# A helical minibinder for an Alba-like domain protein

The target was a DNA/RNA-binding protein with an Alba-like domain from the yeast Ogataea, and the sequence shown may be just one domain of it. The binding site spanned the target's helices and adjoining strands and loops, a surface of mixed nonpolar, polar and charged side chains. Every structure and binding effect described here was computed, not measured.

Target sequence: MDEAVLKHLQRVPNLEQVVVRKNDGIKEKLDVLLSKCEQTPANIVLMAENEGIQKLLTIVEIMKRKHPTHQQFNKLTYREKSREASGPQDELRLQKPIKMPILYIYLHIGTDDSKTIDMDELKSQLADADWSCQSSSN

Starting binder, 72 residues in three helices: GDDEQLELIEENADAYVEIVGKNVSPKKRKKLLKKVKKFLKKIQKLLSKPELTEEEAEKLAGEIEKFMKELQ

Predicted starting complex, target first:
Amino acid sequence: MDEAVLKHLQRVPNLEQVVVRKNDGIKEKLDVLLSKCEQTPANIVLMAENEGIQKLLTIVEIMKRKHPTHQQFNKLTYREKSREASGPQDELRLQKPIKMPILYIYLHIGTDDSKTIDMDELKSQLADADWSCQSSSN
Amino acid sequence: GDDEQLELIEENADAYVEIVGKNVSPKKRKKLLKKVKKFLKKIQKLLSKPELTEEEAEKLAGEIEKFMKELQ
């Protein structure tokens, strides 16, 4: 994961980091994630690149159904890809860089009875860093 | 290839509906599966492009946001 992105969450205690890949088994990944939620509050940052993003979205929507008490923050970033085929002629066309999408999702799961995190302050800090807070559905 | 992308969409959509739709009628499960597949196909189409323009990157962000809001 990008260290600059992780710095946005540096005040979050016991932050679990999970990378989701396109070919990960959903049930296996869910078992790992649910085991991390046995102690509440649980703090998990998930990341996926390119085609892994749809797997991440699927897993997170399932996680939210299993943990109705949660907060979610999203950051979609991009990394420039190297061009697949390059030659002198390709350079002459002045093509734009290929952007590789990277999605980060921070989940705060459960109730923070001991007030280990000032969530209002964290929300403000994440908004300043271009994270979006996912609004709760009913 | 295209077959691999479709297989990924089917796998993810089927797993979602199997877990989330457990207590939902078969008719509602079928509708949910179609809805999930539609969203995943739109997102995958953008993710599979060799080049994303600034406009396409904005569209991807919009489709991801829509997926998360409408798949409640």
């Amino acid at each position: 994961m990008d260290e600059a992105v992780l710095k946005h969450l540096q005040r979050v205690p016991n932050l679990e980091q999970v990378v989701v890949r396109k070919n990960d088994g959903i049930k296996e990944k869910l078992d790992v994630l649910l085991s991390k939620c046995e102690q509440t509050p649980a703090n998990i940052v998930l990341m996926a690149e390119n085609e892994g993003i749809q797997k991440l979205l699927t897993i997170v929507e399932i996680m939210k159904r299993k943990h109705p008490t949660h907060q979610q923050f999203n950051k979609l970033t991009y990394r420039e890809k190297s061009r697949e085929a390059s030659g002198p002629q390709d350079e002459l066309r002045l093509q734009k860089p290929i952007k590789m999408p990277i999605l980060y999702i921070y989940l705060h799961i459960g109730t923070d009875d001991s007030k280990t995190i000032d969530m209002d302050e964290l929300k403000s800090q994440l908004a300043d860093a271009d994270w979006s807070c996912q609004s709760s559905s009913n | 290839g295209d077959d691999e992308q479709l297989e990924l969409i089917e796998e993810n959509a089927d797993a979602y509906v199997e877990i989330v739709g457990k207590n939902v009628s078969p008719k509602k499960r079928k509708k949910l599966l179609k809805k999930v597949k539609k969203f995943l196909k739109k997102i995958q189409k953008l993710l599979s492009k060799p080049e994303l323009t600034e406009e396409e990157a904005e569209k991807l962000a919009g489709e991801i946001e829509k997926f998360m809001k409408e798949l409640q």

In the starting model, binder helix 1 lay across target Ile26, Thr58 and Ile62, with salt bridges to target Lys22, Lys27 and Lys55. Helix 2 met target Glu51 and Gln54, while helix 3 covered target Leu57, Leu76 and Tyr78. Each design was made by editing the best design so far and was compared with it.

## The loop before helix 3

E51S was predicted to improve binding and was carried forward. Binder residue 51, in the loop between helices 2 and 3, packed against target Ile98 as either glutamate or serine, so the contacts did not explain the gain. A small neutral side chain may simply have been easier to accommodate there.

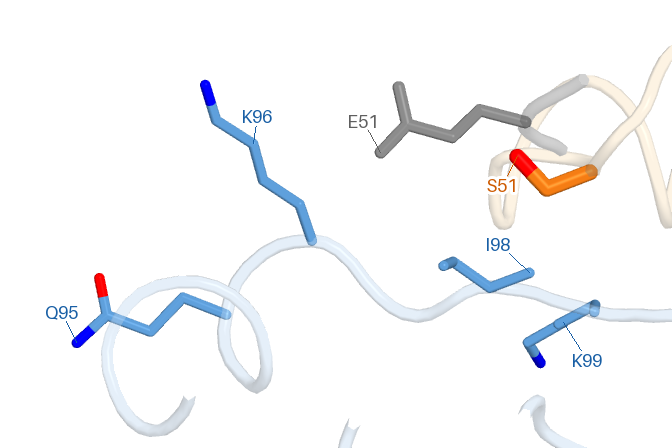
Binder edit E51S beside target Gln95, Lys96, Ile98 and Lys99, with the old side chain gray, the new one orange and target residues blue. The close-ups each come from a single predicted structure, whose polar contacts are dashed; some don't hold up in repeat predictions, and the text doesn't count them.

With G21F/F39Y/S51E/M68R, predicted affinity fell sharply. In helix 3, binder Met68 had packed on target Leu57 and Asn74, whereas arginine sat near target Lys64, where like charges could repel. Binder Phe21 reached target Arg65, Tyr39 stayed clear of the target, and the restored Glu51 paired with target Lys99. Elsewhere, hydrogen bonds to target Glu51 and Gln54 were lost. The arginine was a plausible cause, although it was not tested alone.

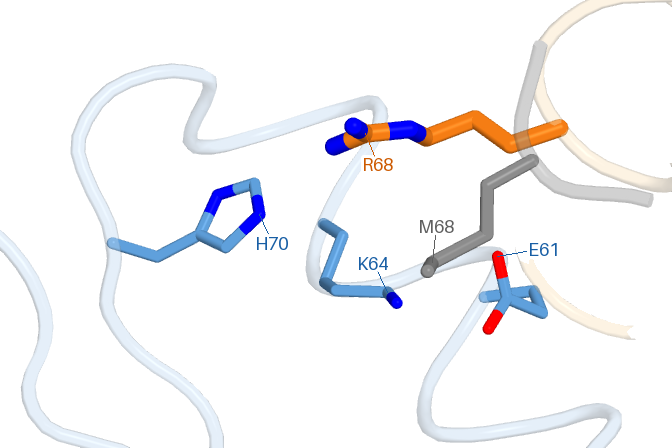
M68R with target Glu61, Lys64 and His70, the old binder laid onto the new pose.

## Around target Gln54 and Lys99

The modelled interface deteriorated greatly with Q5E/N12A/Q44V. Binder Asn12, in helix 1, had packed on target Ile26, Lys55 and Thr58 and hydrogen-bonded to target Gln54 and Lys55; alanine reached only Thr58. In helix 2, Val44 replaced hydrogen bonds to target Glu51 and Gln54 with packing on Gln54 alone. Binder residue 5 had been peripheral. Shortening two central side chains together probably left this region poorly filled.

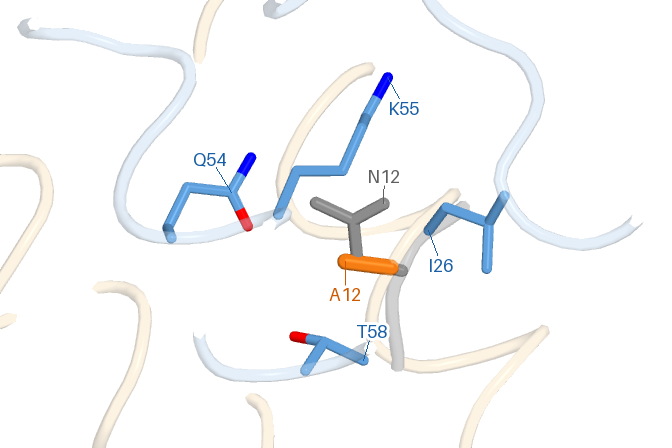
N12A among target Ile26, Lys27's neighbouring surface at Gln54, Lys55 and Thr58.

Predicted affinity decreased with E54A. Binder Glu54, near the start of helix 3, had formed a salt bridge with target Lys99, and alanine made no lasting contact. Binder Met68 gained packing on target Ile105, but that did not compensate. As a single edit, this was good evidence that the charge pair mattered.

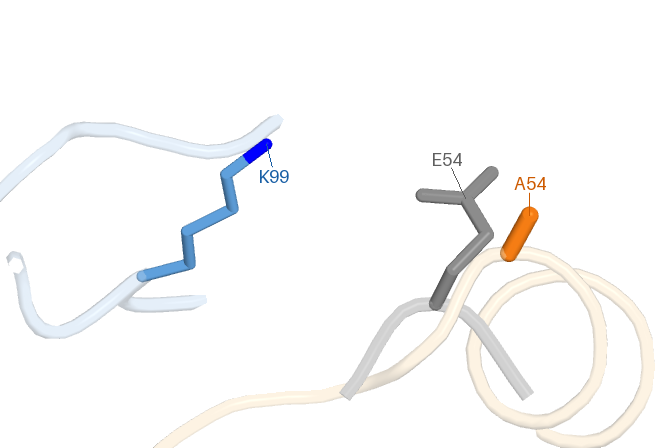
E54A opposite target Lys99.

N12M/A57R/L60I/A61M was predicted to impair binding severely, and the binder adopted a different pose. Binder Ala57 and Leu60 had rested on target Tyr78 and Pro101, respectively. Now Arg57, Ile60 and Met61 all lay near target Glu61, while binder Met12 had moved to target Leu76 and Pro101. Replacing two alanines with long side chains may have prevented helix 3 from lying close to the target's strands.

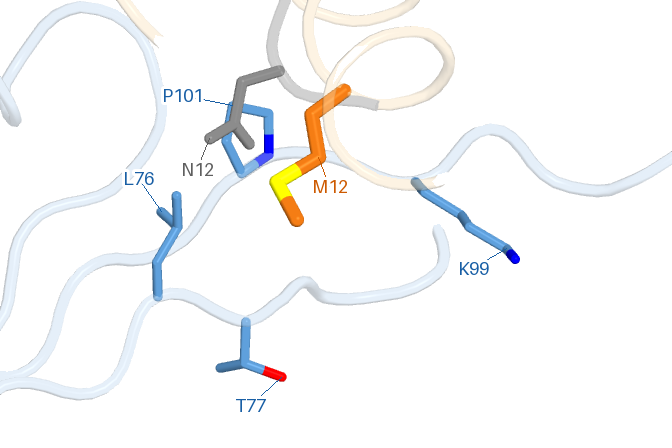
N12M with target Leu76, Thr77, Lys99 and Pro101, the old binder laid onto the new pose.

## The faces of helices 1 and 3

Predicted affinity rose with E54D/M68Q, and both edits were kept. Binder Asp54 preserved the salt bridge to target Lys99. Gln68 still packed on target Leu57, now also touched target Glu61, and hydrogen-bonded to target Asn74. Binder Ser51 gained a hydrogen bond to the backbone of target Pro97. Glutamine is about as long as methionine but ends in an amide, which may have suited this partly polar patch, though the two edits were not separated.

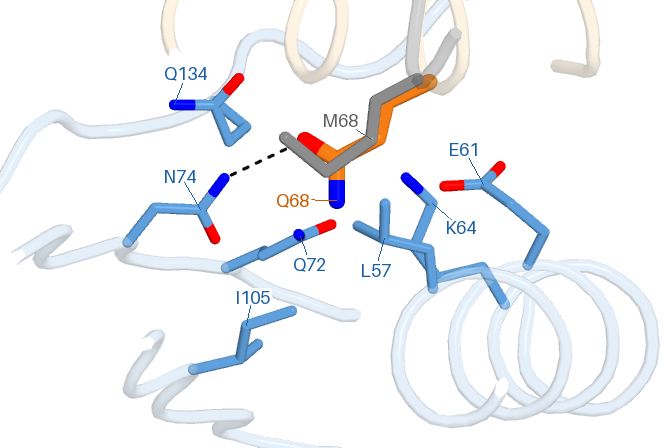
M68Q among target Leu57, Glu61, Lys64, Gln72, Asn74, Ile105 and Gln134.

E11Q/E18G/F67K brought a large decrease in predicted affinity. Helix 1 lost the salt bridges from binder Glu11 to target Lys55 and from binder Glu18 to target Lys27. In helix 3, Phe67 had covered target Leu57 and Glu61, but lysine made no stable contact. Binder Phe39 and Ile43 moved against that leucine, while Gln44 lost its hydrogen bonds. Losing charge pairing and aromatic packing together could account for the result.

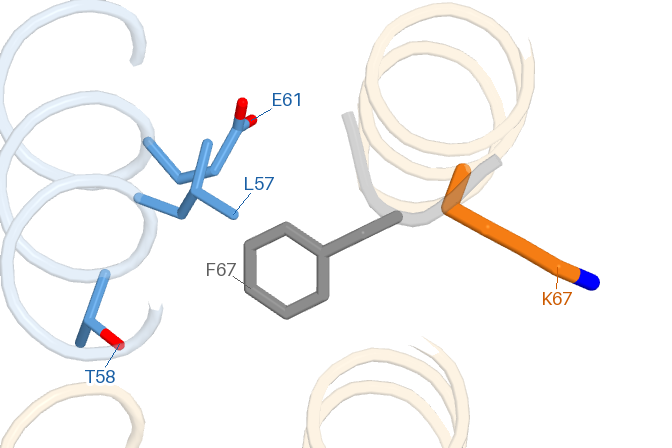
F67K beside target Leu57, Thr58 and Glu61.

The modelled interface deteriorated with N12I/Y16L/D54P/Q68F. Binder Phe68 spread across a wider area, including target Ile105 and Gln134, but could not hydrogen-bond to target Asn74. Pro54 gave up the salt bridge to target Lys99. In helix 1, Ile12 touched only target Thr58, and Leu16 kept target Ile62 but lost target Glu61. The hydrogen bonds of binder Gln44 also disappeared. Broader packing in one place apparently failed to offset these losses, none of which could be blamed individually.

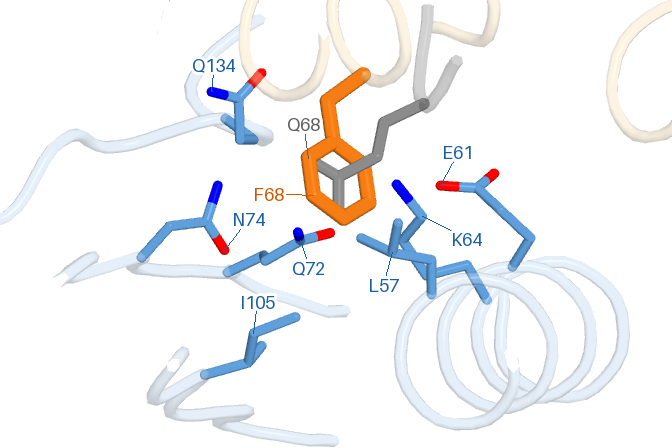
Q68F among target Leu57, Glu61, Lys64, Gln72, Asn74, Ile105 and Gln134.

A15M/I43L/Q72M left predicted affinity essentially unchanged and was not retained. Binder Met15 packed on target Ile26 just as alanine had, and Leu43 made firmer contact with target Leu57. At the binder's C terminus, Met72 only brushed the target, whereas glutamine had packed on target Ser136. Binder Val20 also lost contact with target Ile62, so small gains and losses may have cancelled.

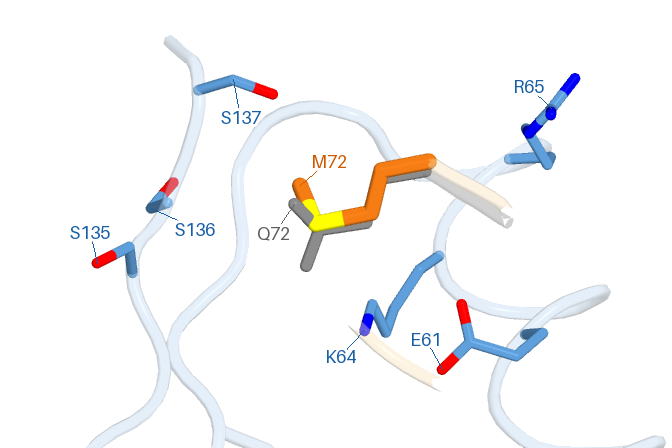
Q72M near target Glu61, Lys64, Arg65 and Ser135 to Ser137.

## The ends of helices 1 and 2

V20D/Q44I was predicted to impair binding greatly, and no reliable pose emerged. Binder Val20, at the end of helix 1, had packed on target Ile62 and Arg65, while Gln44 had hydrogen-bonded to target Glu51 and Gln54. Aspartate may have placed a charge too close to the isoleucine. At binder position 44, isoleucine, like valine before it, is branched near the backbone and may have lacked the necessary reach.

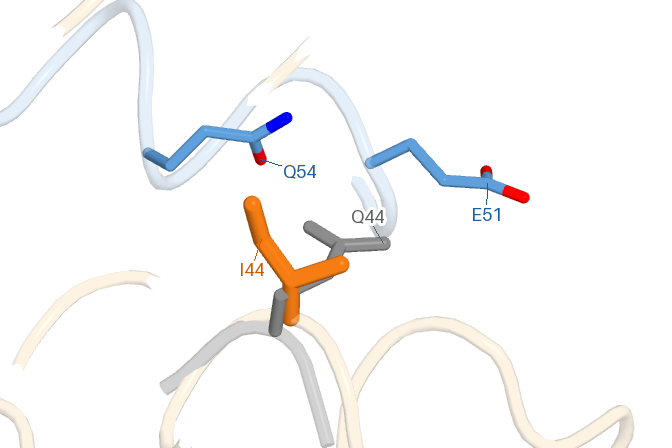
Q44I with target Glu51 and Gln54.

Predicted affinity held about level with V20Q/P50K/S51Y, so the best design so far remained in place. Binder Gln20 kept valine's packing and added a hydrogen bond to the backbone of target Glu61, suggesting that a neutral polar group was acceptable there. In the loop, Lys50 met target Asn50, and Tyr51 exchanged serine's hydrogen bond for packing on target Lys81, Ile98, Lys99 and Met100. Helix 3, however, lost contacts with target Leu76 and Glu61. A larger loop footprint brought no net benefit.

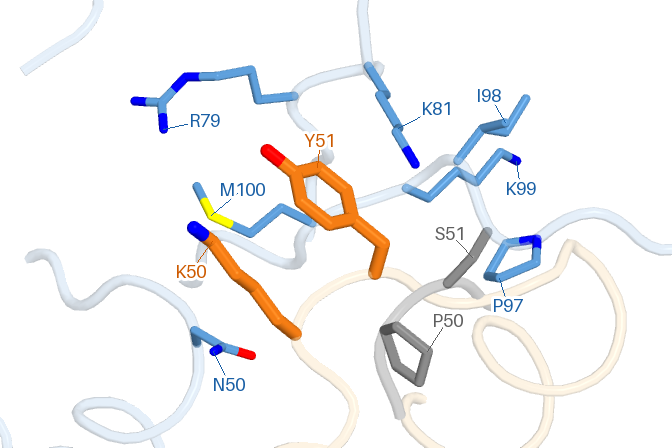
S51Y and P50K near target Asn50, Arg79, Lys81 and Pro97 to Met100.

With N12I/A13M/S51D/Q68Y, predicted affinity dropped steeply, and the binder could not be placed with confidence. The edits removed side chains that had hydrogen-bonded to the target: binder Asn12 to Gln54, Ser51 to the Pro97 backbone, and Gln68 to Asn74. Binder Ala13 had made no regular contact. Both designs with an aromatic ring at binder position 68 had now fared poorly, but both also carried other edits, leaving the cause uncertain.

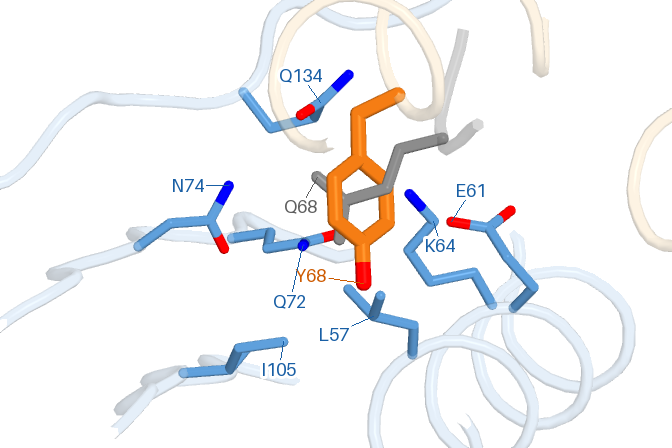
Q68Y with target Leu57, Glu61, Lys64, Gln72, Asn74, Ile105 and Gln134.

A15V/L47K also caused a large fall in predicted affinity, again without a dependable pose. Binder Ala15 had faced target Ile26, and Leu47, near the end of helix 2, had packed on target Asn50, Glu51 and Ile53. Lysine may have forced a long, charged side chain into a close-fitting, partly nonpolar site. Methionine had been tolerated at binder position 15, although valine's branching could have caused a separate problem.

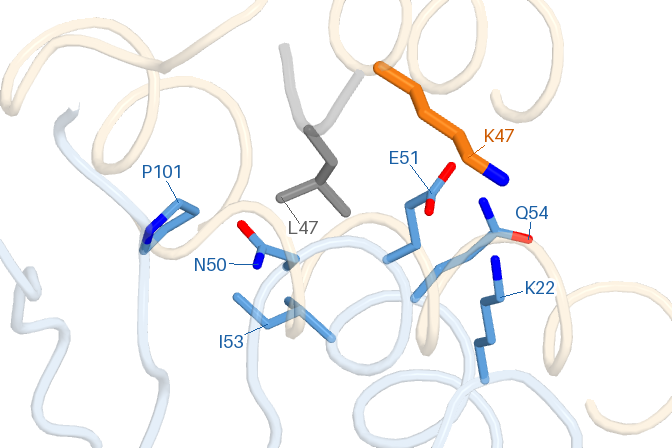
L47K with target Lys22, Asn50, Glu51, Ile53, Gln54 and Pro101, the variant laid onto the earlier design's pose.

## Helix 2 and the binder's C-terminal end

The modelled interface improved with L6E/I9V/Q44M, which became the best design so far. Binder residue 6 remained away from the target, and residue 9 still only grazed target Gln54. Met44 packed on target Glu51 and Gln54 in place of glutamine's hydrogen bonds. Nearby, the backbone of binder Leu40 bonded to target Gln54 and Ile43 packed on target Leu57, although Ser51 lost its hydrogen bond. Since glutamine and methionine both appeared in favorable designs, unlike valine and isoleucine, length and flexibility probably mattered more than polarity at position 44.

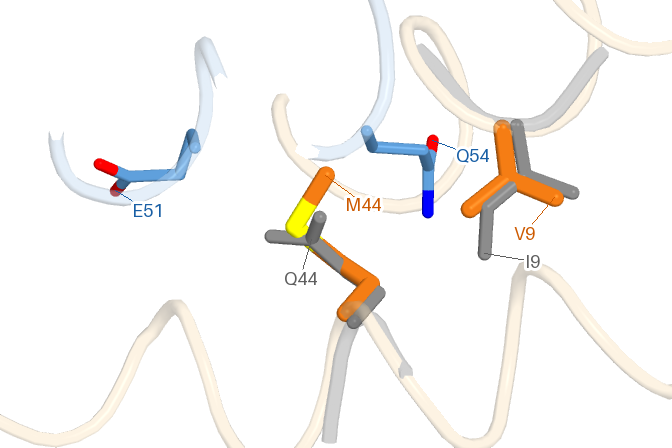
Q44M and I9V beside target Glu51 and Gln54.

L40F was predicted to impair binding. In helix 2, binder Phe40 kept leucine's interactions with target Gln54 and also reached target Thr58. Yet binder Val20, Ile43 and Leu71 lost their packing on target Ile62, Leu57 and Glu61, respectively, while Gln68 gained contact with target Gln134. The larger ring seemed to act as a wedge, loosening the surrounding interface.

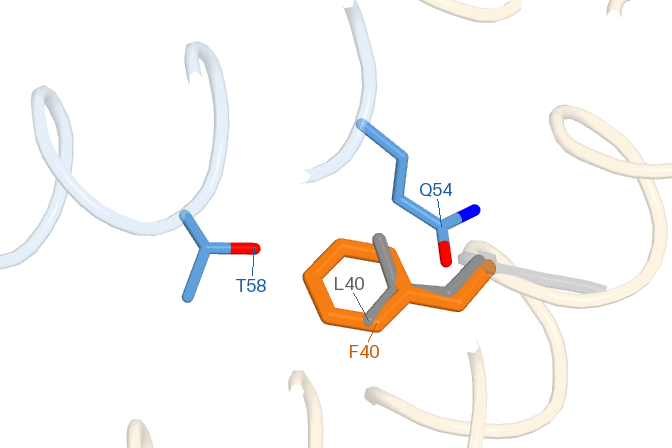
L40F against target Gln54 and Thr58.

E65Q made little difference to predicted affinity and was not kept. Binder Glu65, in helix 3, had no persistent partner, and glutamine only skimmed target Gln134. A backbone hydrogen bond between binder Leu52 and target Lys99 was lost. Removing this peripheral charge accomplished little by itself.

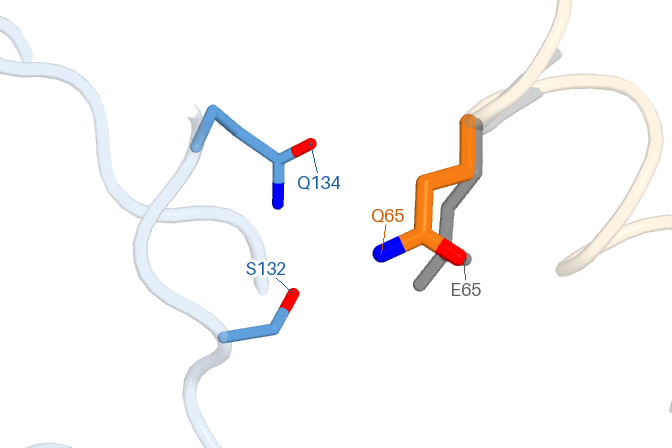
E65Q near target Ser132 and Gln134.

Predicted affinity increased with N12I/F39R/L47T/E65Q, and all four edits were carried forward. Binder Ile12 now packed on target Ile26, Gln54, Lys55 and Thr58, covering the area where asparagine had hydrogen-bonded. Thr47 kept packing on target Asn50, Ile53 and Gln54 and added a hydrogen bond to Gln54. Binder Gln65 bonded to target Gln134, while Arg39 stayed off the interface. Binder Ile43 and Ser48 also gained packing, perhaps because the smaller threonine let helix 2 settle closer. N12I had appeared in two poorer designs and E65Q alone had been neutral, so their value appeared to depend on the accompanying edits.

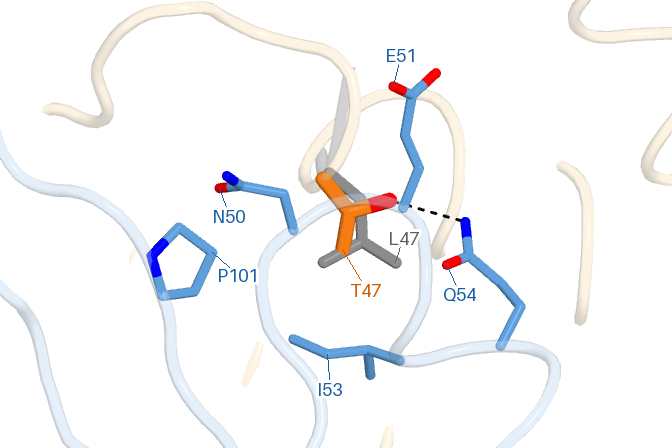
L47T among target Asn50, Glu51, Ile53, Gln54 and Pro101.

With E4Q/Q72A, predicted affinity neither rose nor fell appreciably, and the edits were not adopted. Binder Gln4 lost glutamate's salt bridge to target Lys22, while residue 72 remained in only glancing contact with target Glu61 and Arg65. Both positions lay near the ends of the binder, where exposure to water may have limited their contribution.

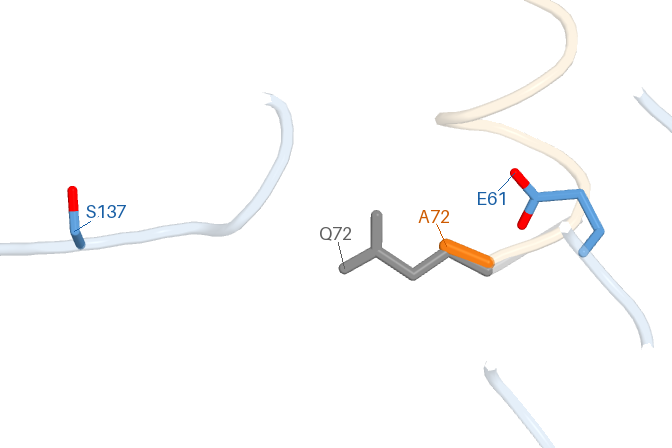
Q72A near target Glu61 and Ser137.

## The interface as a whole

The best design overall carried L6E/I9V/N12I/F39R/Q44M/L47T/E51S/E54D/E65Q/M68Q. Its interface was modelled with confidence, and its predicted binding was far better than that of the starting binder.

Final sequence: GDDEQEELVEEIADAYVEIVGKNVSPKKRKKLLKKVKKRLKKIMKLTSKPSLTDEEAEKLAGEIQKFQKELQ

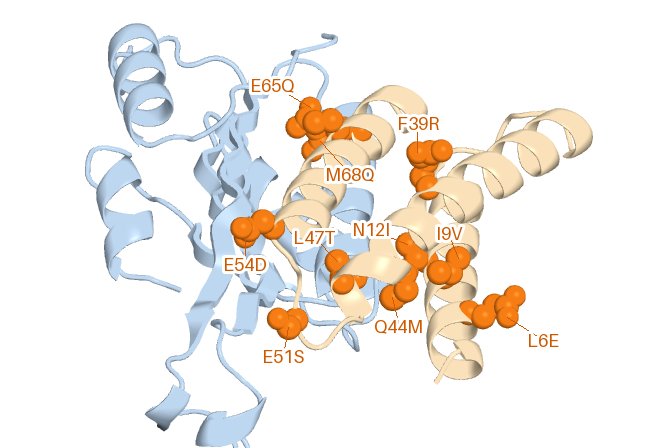
The whole final complex, with the target pale blue, the binder pale orange and side chains that differ from the start shown as orange spheres.

The predictions favored close packing around target Gln54 and Thr58. On the binder, this meant leucine at 40, a long unbranched side chain at 44, and threonine or leucine at 47. Position 12 accepted asparagine or, in the right combination, isoleucine. The rest of helix 1 supplied Tyr16, Ile19 and Val20 against target Ile62 and Arg65, with Glu11 and Glu18 facing target Lys55 and Lys27.

Along the target's strands and loop, the predictions favored serine at binder position 51 and an acid at 54 to pair with target Lys99. Binder Ala57, Leu60, Ile64 and Phe67 provided nonpolar cover from target Tyr78 to Leu57, and Gln68 combined packing with hydrogen bonds to target Gln72, Asn74 and Gln134.

The clearest things to avoid, each tested alone, were removing the acid at binder position 54 and enlarging Leu40 to phenylalanine. Combined edits also argued, less certainly, against positive charge at binder positions 47, 67 and 68, aspartate at 20, valine or isoleucine at 44, long side chains at 57 and 61, and aromatic rings at 68.